# Editing a nanobody against a CopG-like ribbon-helix-helix protein

The target was a CopG-like ribbon-helix-helix domain-containing protein from Cyanobacteriota.

Target sequence: MHELDGRGGTIGETSNRLQGMSDSERISVVLPTQAKKELEKLCDLEKRSISNFVYLLIQEAIDRAKASGKLKSTDI

Starting nanobody, numbered sequentially rather than by an antibody scheme: QVQLQESGGGTVQPGGSLKLSCSAAPEYYFNLARMGWFRQAPGQEREFVAGIYLVTVITYYADSVKGRFTISRDNAMNAVYLQMNSVKAEDTAVYYCAAIRESSSGYGPEAYDYWGQGTQVTVSS

Structure prediction before any mutation:
Amino acid sequence: MHELDGRGGTIGETSNRLQGMSDSERISVVLPTQAKKELEKLCDLEKRSISNFVYLLIQEAIDRAKASGKLKSTDI
Amino acid sequence: QVQLQESGGGTVQPGGSLKLSCSAAPEYYFNLARMGWFRQAPGQEREFVAGIYLVTVITYYADSVKGRFTISRDNAMNAVYLQMNSVKAEDTAVYYCAAIRESSSGYGPEAYDYWGQGTQVTVSS
């Protein structure tokens, strides 16, 4: 399991925020080892990097929440 | 800049089938969150037809086409498709491909950032 030093499902690196601009920020996610392996395979099949895949997956969730009215487009 | 290229329009008989395609260069396609098809008949407002989320492959349709049209995507071709089956005269319109780069609220045309030039579909006997 030690081969997962930063590969344990972490997406992006912590705390490297752009102060005063609010353009982008990073999050970290820890995944079970098997889930990360399956994510890597899925991204290969989808012809996407892990960062691209997860970014758009999150954007789709936000989009559906806004479209359904659960989340207002001006929130956050 | 995102450029959407539609193709596949033409004349089809009522009850027939036609498949529309919309593609973009890979550097744009893989940064799009959602794509869809809209249509506009002469003298009418542009109306939603079908949409697809490119990662989850969640699809949704206007009531008027549900069960007859199918939207899909092919990452190898950087494209989305609209399979039109059992076409009717009221399906005659210019069909526009549209795309969203980031999240947006709503499913109408105001939610979409980028638009193709349109492709004519004519249903006539």

Every structure and binding outcome here was a computed prediction, with no measurement behind it.

## Leu32Val/Leu54Gln/Thr56Ile

Leu32Val/Leu54Gln/Thr56Ile had lower predicted affinity than the starting design, which remained the template. Binder Thr56 had packed against target Glu60 and hydrogen-bonded to it through both backbone and side chain. Isoleucine, lacking a hydroxyl, kept only the backbone bond. That was the likeliest cost, since the other edits left their contacts unchanged.

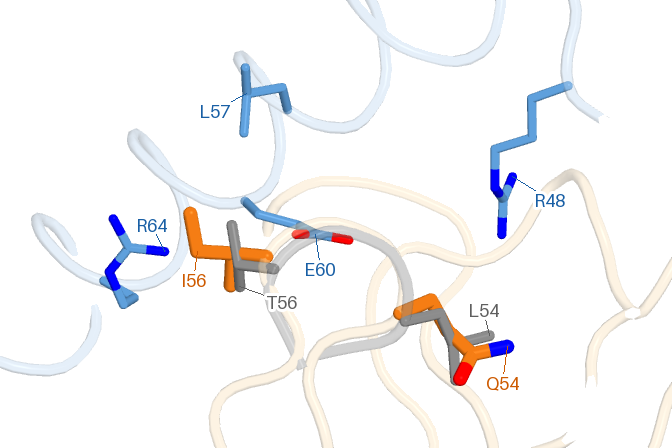
Thr56Ile and Leu54Gln near target Arg48, Glu60 and Arg64, with old side chains gray, new ones orange and target residues blue. Only one of the repeated predictions is pictured each time, with dashes for its possible hydrogen bonds; some don't hold up in repeat predictions, and the text doesn't count them.

## Phe30Tyr/Ala33His/Ser104Val

Phe30Tyr/Ala33His/Ser104Val was a poorer predicted binder and was dropped. Binder Tyr30 preserved the phenylalanine's contacts, and His33 added packing and a hydrogen bond to target Asp63. However, binder positions 53 and 104 lost their bonds to that aspartate, and Leu54 lost its backbone bond to target Glu60, perhaps outweighing the gain.

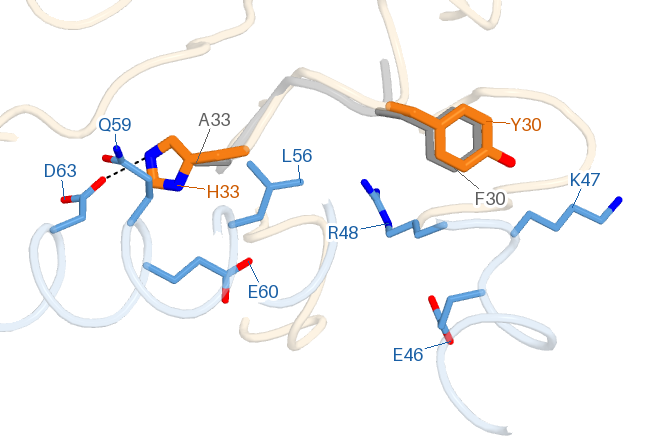
Phe30Tyr and Ala33His with target Lys47, Arg48, Glu60 and Asp63.

## Leu54Met/Glu102Gly/Tyr107Ser

Predicted affinity was higher with Leu54Met/Glu102Gly/Tyr107Ser, which became the template. In the binder's CDR3, Gly102 removed a negative charge near target Asp63, plausibly easing repulsion, and Ser103 gained a hydrogen bond to that aspartate. Binder Met54 retained the backbone bond to target Glu60. The improvement came despite binder position 107 losing target Ala67 and binder Tyr53 losing target Asp63.

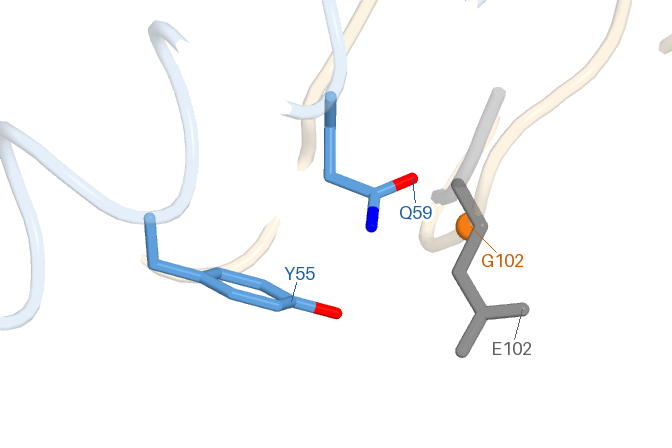
Glu102Gly beside target Tyr55 and Gln59.

## Ala33Leu/Ser105Pro

Ala33Leu/Ser105Pro was expected to help and was carried forward. In CDR1, alanine had scarcely reached the target, whereas the longer leucine lay against target Gln59, Glu60 and Asp63, probably filling spare room. Binder Tyr53 also recovered its packing and hydrogen bond with target Asp63. Proline gave up the serine's contact with target Lys66 and its bond to target Ser73.

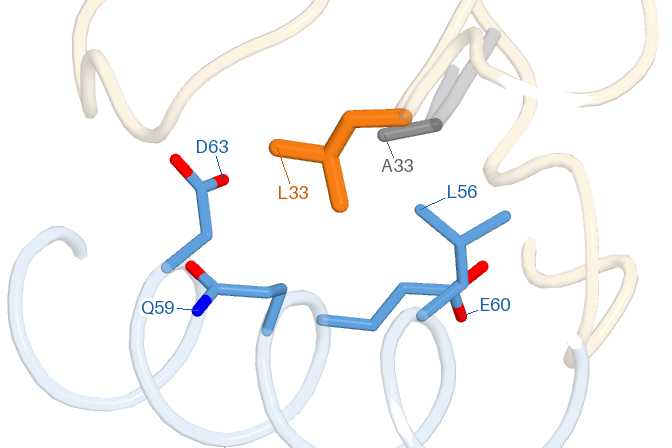
Ala33Leu facing target Leu56, Gln59, Glu60 and Asp63.

## Leu33His/Ile58Ser

With Leu33His/Ile58Ser, predicted affinity was far lower than the template's. Histidine hydrogen-bonded to target Asp63, and serine replaced isoleucine's packing against target Arg64 with a hydrogen bond. Binder Tyr53 meanwhile lost its hold on both target residues, suggesting that the new polar contacts were a poor trade.

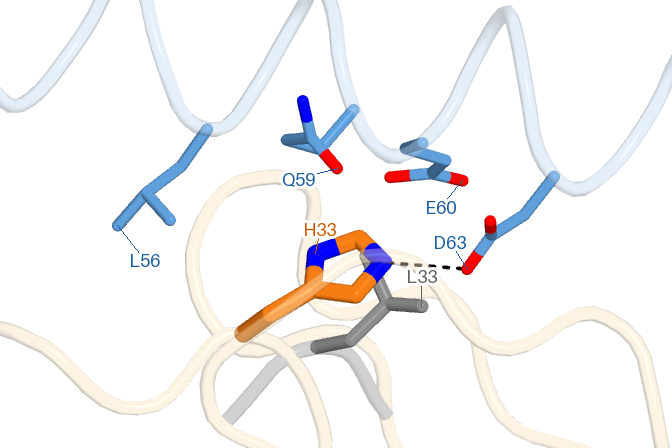
Leu33His alongside target Gln59, Glu60 and Asp63.

## Tyr53Gln/Val55Arg/Thr56Tyr

The Tyr53Gln/Val55Arg/Thr56Tyr candidate was a much poorer predicted binder and could not be placed reliably on the target. In the template, binder Val55 nestled among target Arg48, Phe53, Leu56 and Leu57. Arginine would presumably suit that greasy, positively edged patch badly. The other CDR2 edits removed a ring and a threonine that had both engaged target Glu60.

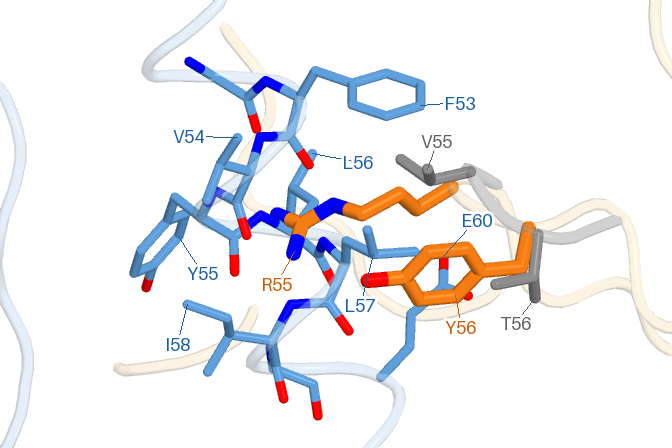
Val55Arg and Thr56Tyr laid onto the template's pose, near target Phe53, Leu56, Leu57 and Glu60.

## Arg34Ile/Tyr53Trp/Ser103Ala

Arg34Ile/Tyr53Trp/Ser103Ala was expected to hurt badly. Each edit took a polar partner from target Asp63: the arginine's salt bridge and the hydrogen bonds from tyrosine and serine. Tryptophan still covered the same target residues, and alanine made backbone bonds to target Tyr55 and Gln59, but the pose shifted. Leaving the carboxylate unpartnered was probably costly.

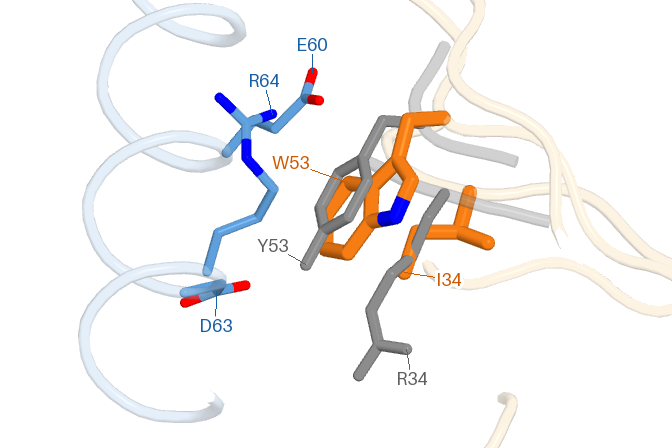
Tyr53Trp and Arg34Ile with target Glu60, Asp63 and Arg64.

## Leu33His/Met54Leu/Ile58Ser

Leu33His/Met54Leu/Ile58Ser gave much lower predicted affinity. Binder His33 bonded to the backbone of target Glu60, and binder Ser58 to target Glu60 and Arg64. In exchange, binder positions 54 and 55 lost their backbone bonds to that glutamate, and binder Tyr53 lost its bond to target Asp63 and packing against Arg64. New hydrogen bonds again seemed to displace more useful contacts.

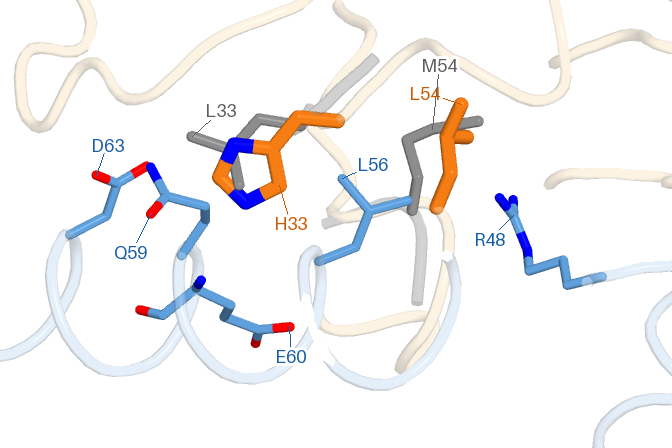
Leu33His and Met54Leu near target Arg48, Leu56, Glu60 and Asp63.

## Leu32Lys/Met54Glu/Val55Leu

A far poorer predicted binder came from Leu32Lys/Met54Glu/Val55Leu. The nanobody adopted a different pose, with its Leu55 still on the hydrophobic patch and its Lys32 making no stable contact. Binder positions 54 and 55 both lost their backbone bonds to target Glu60. A bulkier residue in the patch, or a new acid near that glutamate, may have dislodged CDR2.

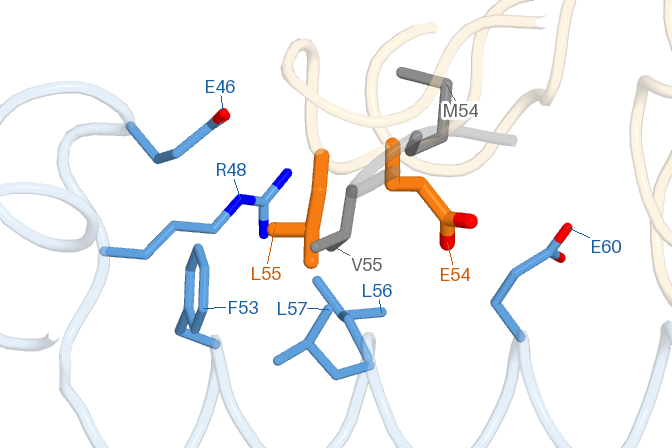
Val55Leu and Met54Glu among target Arg48, Phe53, Leu56, Leu57 and Glu60.

## Phe30Met/Ile58Leu/Pro105Ser

Phe30Met/Ile58Leu/Pro105Ser lowered predicted affinity. Methionine still lay against target Lys47 and Arg48, leucine still met target Arg64, and serine lost only a glancing contact with target Ser73. These small contact changes did not explain the result.

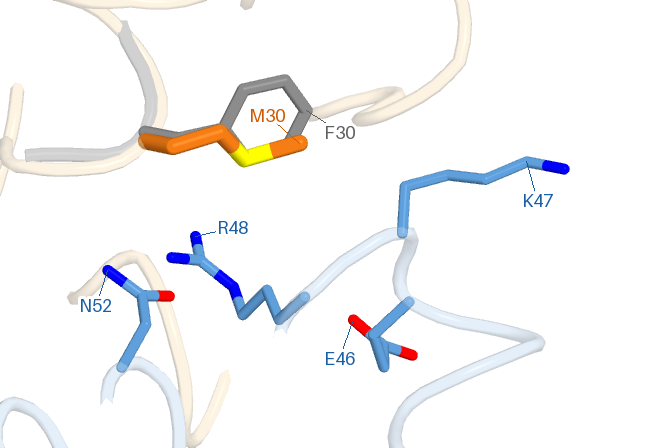
Phe30Met beside target Glu46, Lys47, Arg48 and Asn52.

## Asn31Thr/Leu33Ile/Met54Leu

Predicted affinity was essentially unchanged by Asn31Thr/Leu33Ile/Met54Leu, so the template stayed. Binder Thr31 remained peripheral, Leu54 kept the backbone bond to target Glu60, and binder Ile33 packed against target Gln59 and Glu60 but no longer Asp63. Extra packing from binder Val55 and Ala76 may have compensated.

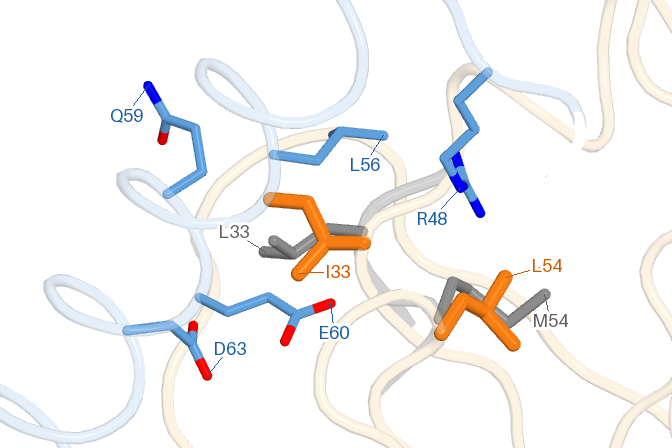
Leu33Ile and Met54Leu with target Arg48, Gln59, Glu60 and Asp63.

## Leu33Gly/Arg34Lys/Ser104Met

Leu33Gly/Arg34Lys/Ser104Met was expected to hurt severely. Glycine removed the leucine's packing, and lysine, despite its charge, did not reproduce arginine's salt bridge to target Asp63. Binder Met104 kept its backbone bond, but the pose shifted, bringing binder Arg73 near the like-charged target Arg48. Binder Tyr53, Met54 and Asn75 also lost hydrogen bonds.

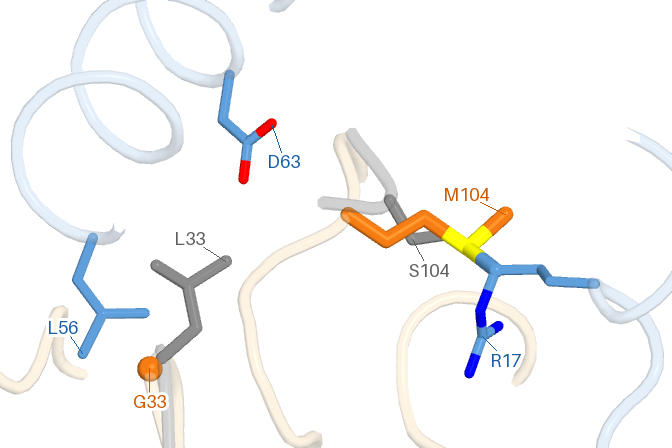
Leu33Gly and Ser104Met near target Arg17, Leu56 and Asp63, with the template laid onto the new pose.

## Phe30Asp/Met54Lys/Thr56Asp

For Phe30Asp/Met54Lys/Thr56Asp, predicted affinity was far lower, and no dependable pose emerged. Judging from the template, binder Asp30 removed a ring that had rested on target Lys47 and Arg48, while binder Asp56 put a negative charge where a hydroxyl had bonded to target Glu60. The new lysine's role was unclear.

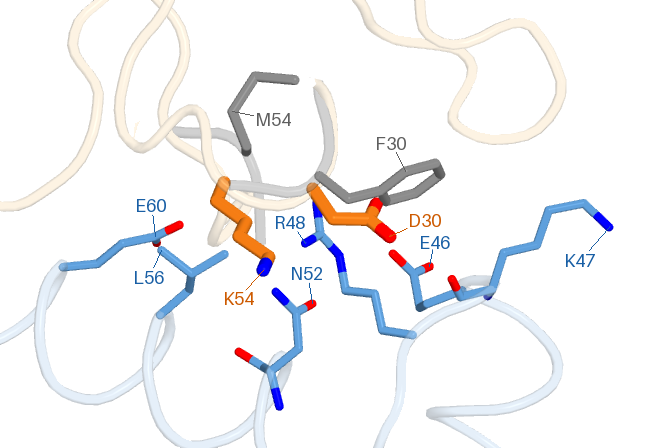
Phe30Asp and Met54Lys laid onto the template's pose, near target Lys47, Arg48 and Glu60.

## Val55Phe/Ser103Glu/Pro105Trp

Val55Phe/Ser103Glu/Pro105Trp made a much poorer predicted binder whose placement was too uncertain to assign contacts. Phenylalanine may have been too large for the valine's hydrophobic site, and glutamate could have repelled target Asp63, the serine's former partner. Tryptophan also added bulk to CDR3.

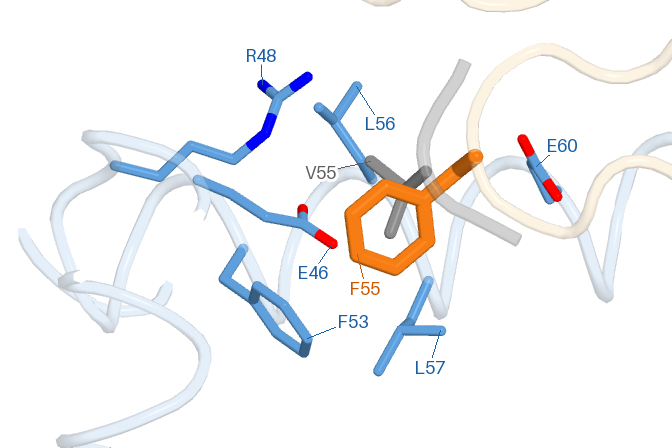
Val55Phe with target Arg48, Phe53, Leu56 and Leu57.

## Tyr60His/Ile100Ser/Ala111Ser

The Tyr60His/Ile100Ser/Ala111Ser candidate was a better predicted binder and took over as the template. None of these CDR2 and CDR3 positions made a lasting target contact before or after, and binder Ser104 lost its backbone bond to target Asp63. The contacts did not account for the gain, although an indirect effect on loop shape was possible.

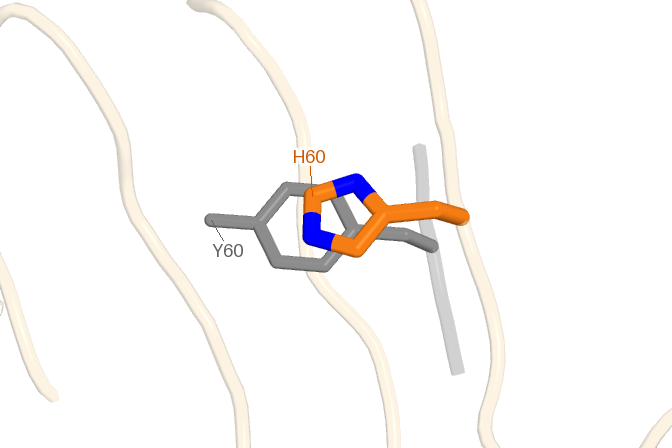
Tyr60His, with no target residue close enough to draw.

## Phe30Ala/Gly102Tyr

Phe30Ala/Gly102Tyr had much lower predicted affinity than the new template. Alanine kept a backbone bond to target Arg48 but lost the ring's packing and the bond to target Asn52. Tyrosine only grazed target Tyr55. Binder Ser103 gained contacts while Pro105 came away from target Lys66 and Ala67, so either loop could have contributed.

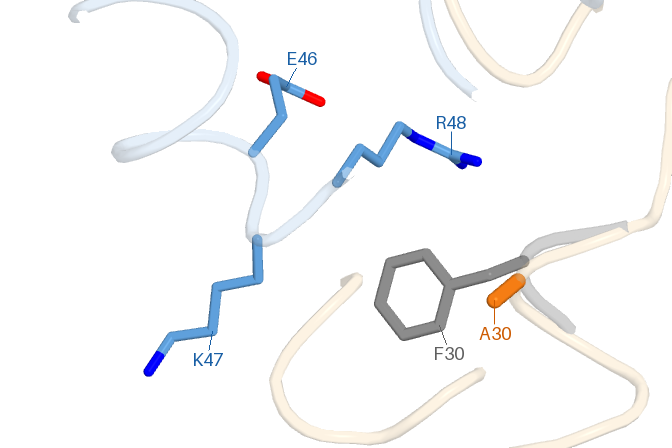
Phe30Ala next to target Glu46, Lys47 and Arg48.

## Phe30Gly/Leu32Gly

Phe30Gly/Leu32Gly was expected to hurt. Binder Gly30 retained the backbone bonds to target Arg48 and Asn52 but had no side chain to pack, and binder position 32 still only brushed target Leu56. Lost packing and a floppier CDR1 were both plausible causes.

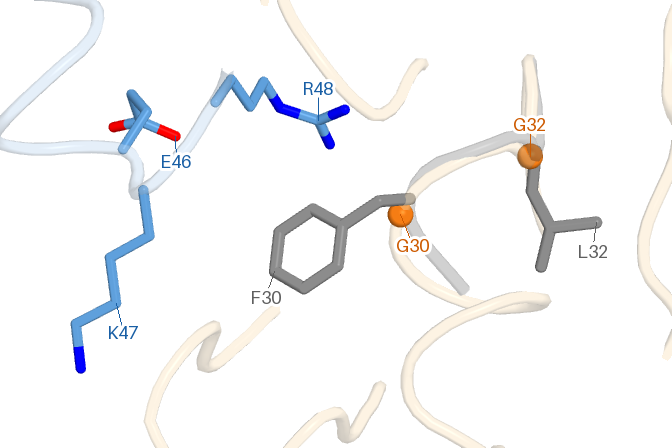
Phe30Gly and Leu32Gly near target Glu46, Lys47 and Arg48.

## Phe30Tyr/Leu33Asn/Gly102Glu

Predicted affinity was far lower with Phe30Tyr/Leu33Asn/Gly102Glu. Tyrosine kept the phenylalanine's contacts, while asparagine exchanged leucine's packing for a hydrogen bond to target Asp63. Binder Arg34 lost its salt bridge to that aspartate, and binder Arg73 approached target Arg48. These changes, with an acid back in CDR3, probably outweighed the new bonds from binder Ser103.

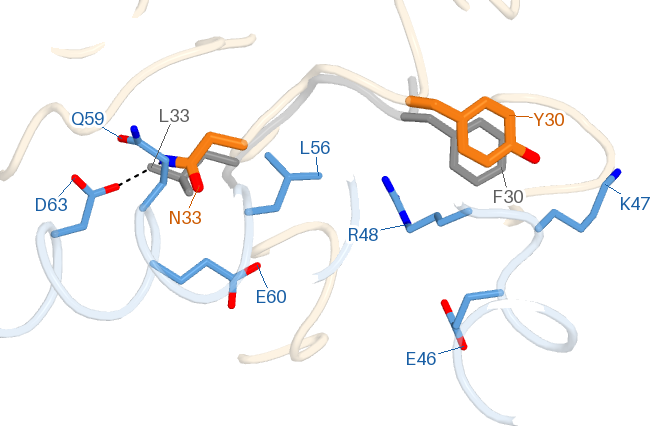
Phe30Tyr and Leu33Asn with target Lys47, Arg48, Glu60 and Asp63.

## The edits carried forward

The best design carried Ala33Leu/Leu54Met/Tyr60His/Ile100Ser/Glu102Gly/Ser105Pro/Tyr107Ser/Ala111Ser. Its predicted affinity was far higher than the starting nanobody's, and its interface was modelled with confidence.

Final sequence: QVQLQESGGGTVQPGGSLKLSCSAAPEYYFNLLRMGWFRQAPGQEREFVAGIYMVTVITHYADSVKGRFTISRDNAMNAVYLQMNSVKAEDTAVYYCAASRGSSPGSGPESYDYWGQGTQVTVSS

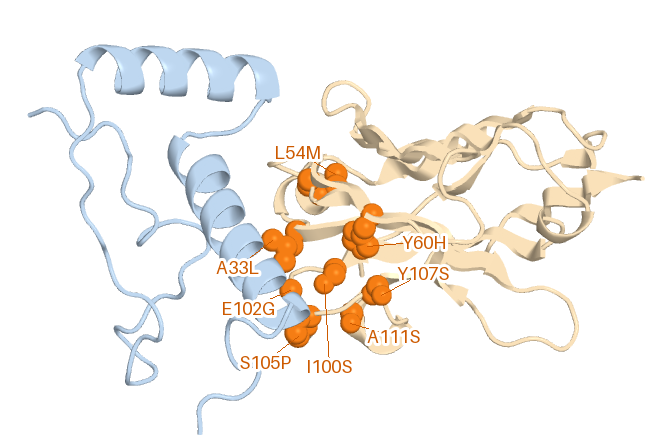
The whole final complex, with the target pale blue, the binder pale orange and side chains that differ from the start as orange spheres.

## What the predictions favored

The predictions favored a binder organized around target Glu60 and Asp63. The glutamate took backbone bonds from binder positions 54 to 56 and a hydroxyl bond from Thr56, while the aspartate paired with binder Arg34 and Tyr53. In the framework, binder Arg73 and Asn75 held target Glu46, though neither was varied.

Around these polar contacts, the preferred binder side chains were nonpolar: phenylalanine at 30 against target Lys47 and Arg48, leucine or perhaps isoleucine at 33 against the helix, a compact valine at 55 in the hydrophobic patch, and isoleucine at 58 against target Arg64.

Because edits came in groups, single-position lessons remained inferences. With that caveat, the predictions argued against acids near target Glu60 or Asp63, bulk or charge at binder position 55, polar residues at 33, replacing binder Phe30 or Arg34, and gaining a hydrogen bond at the expense of established contacts.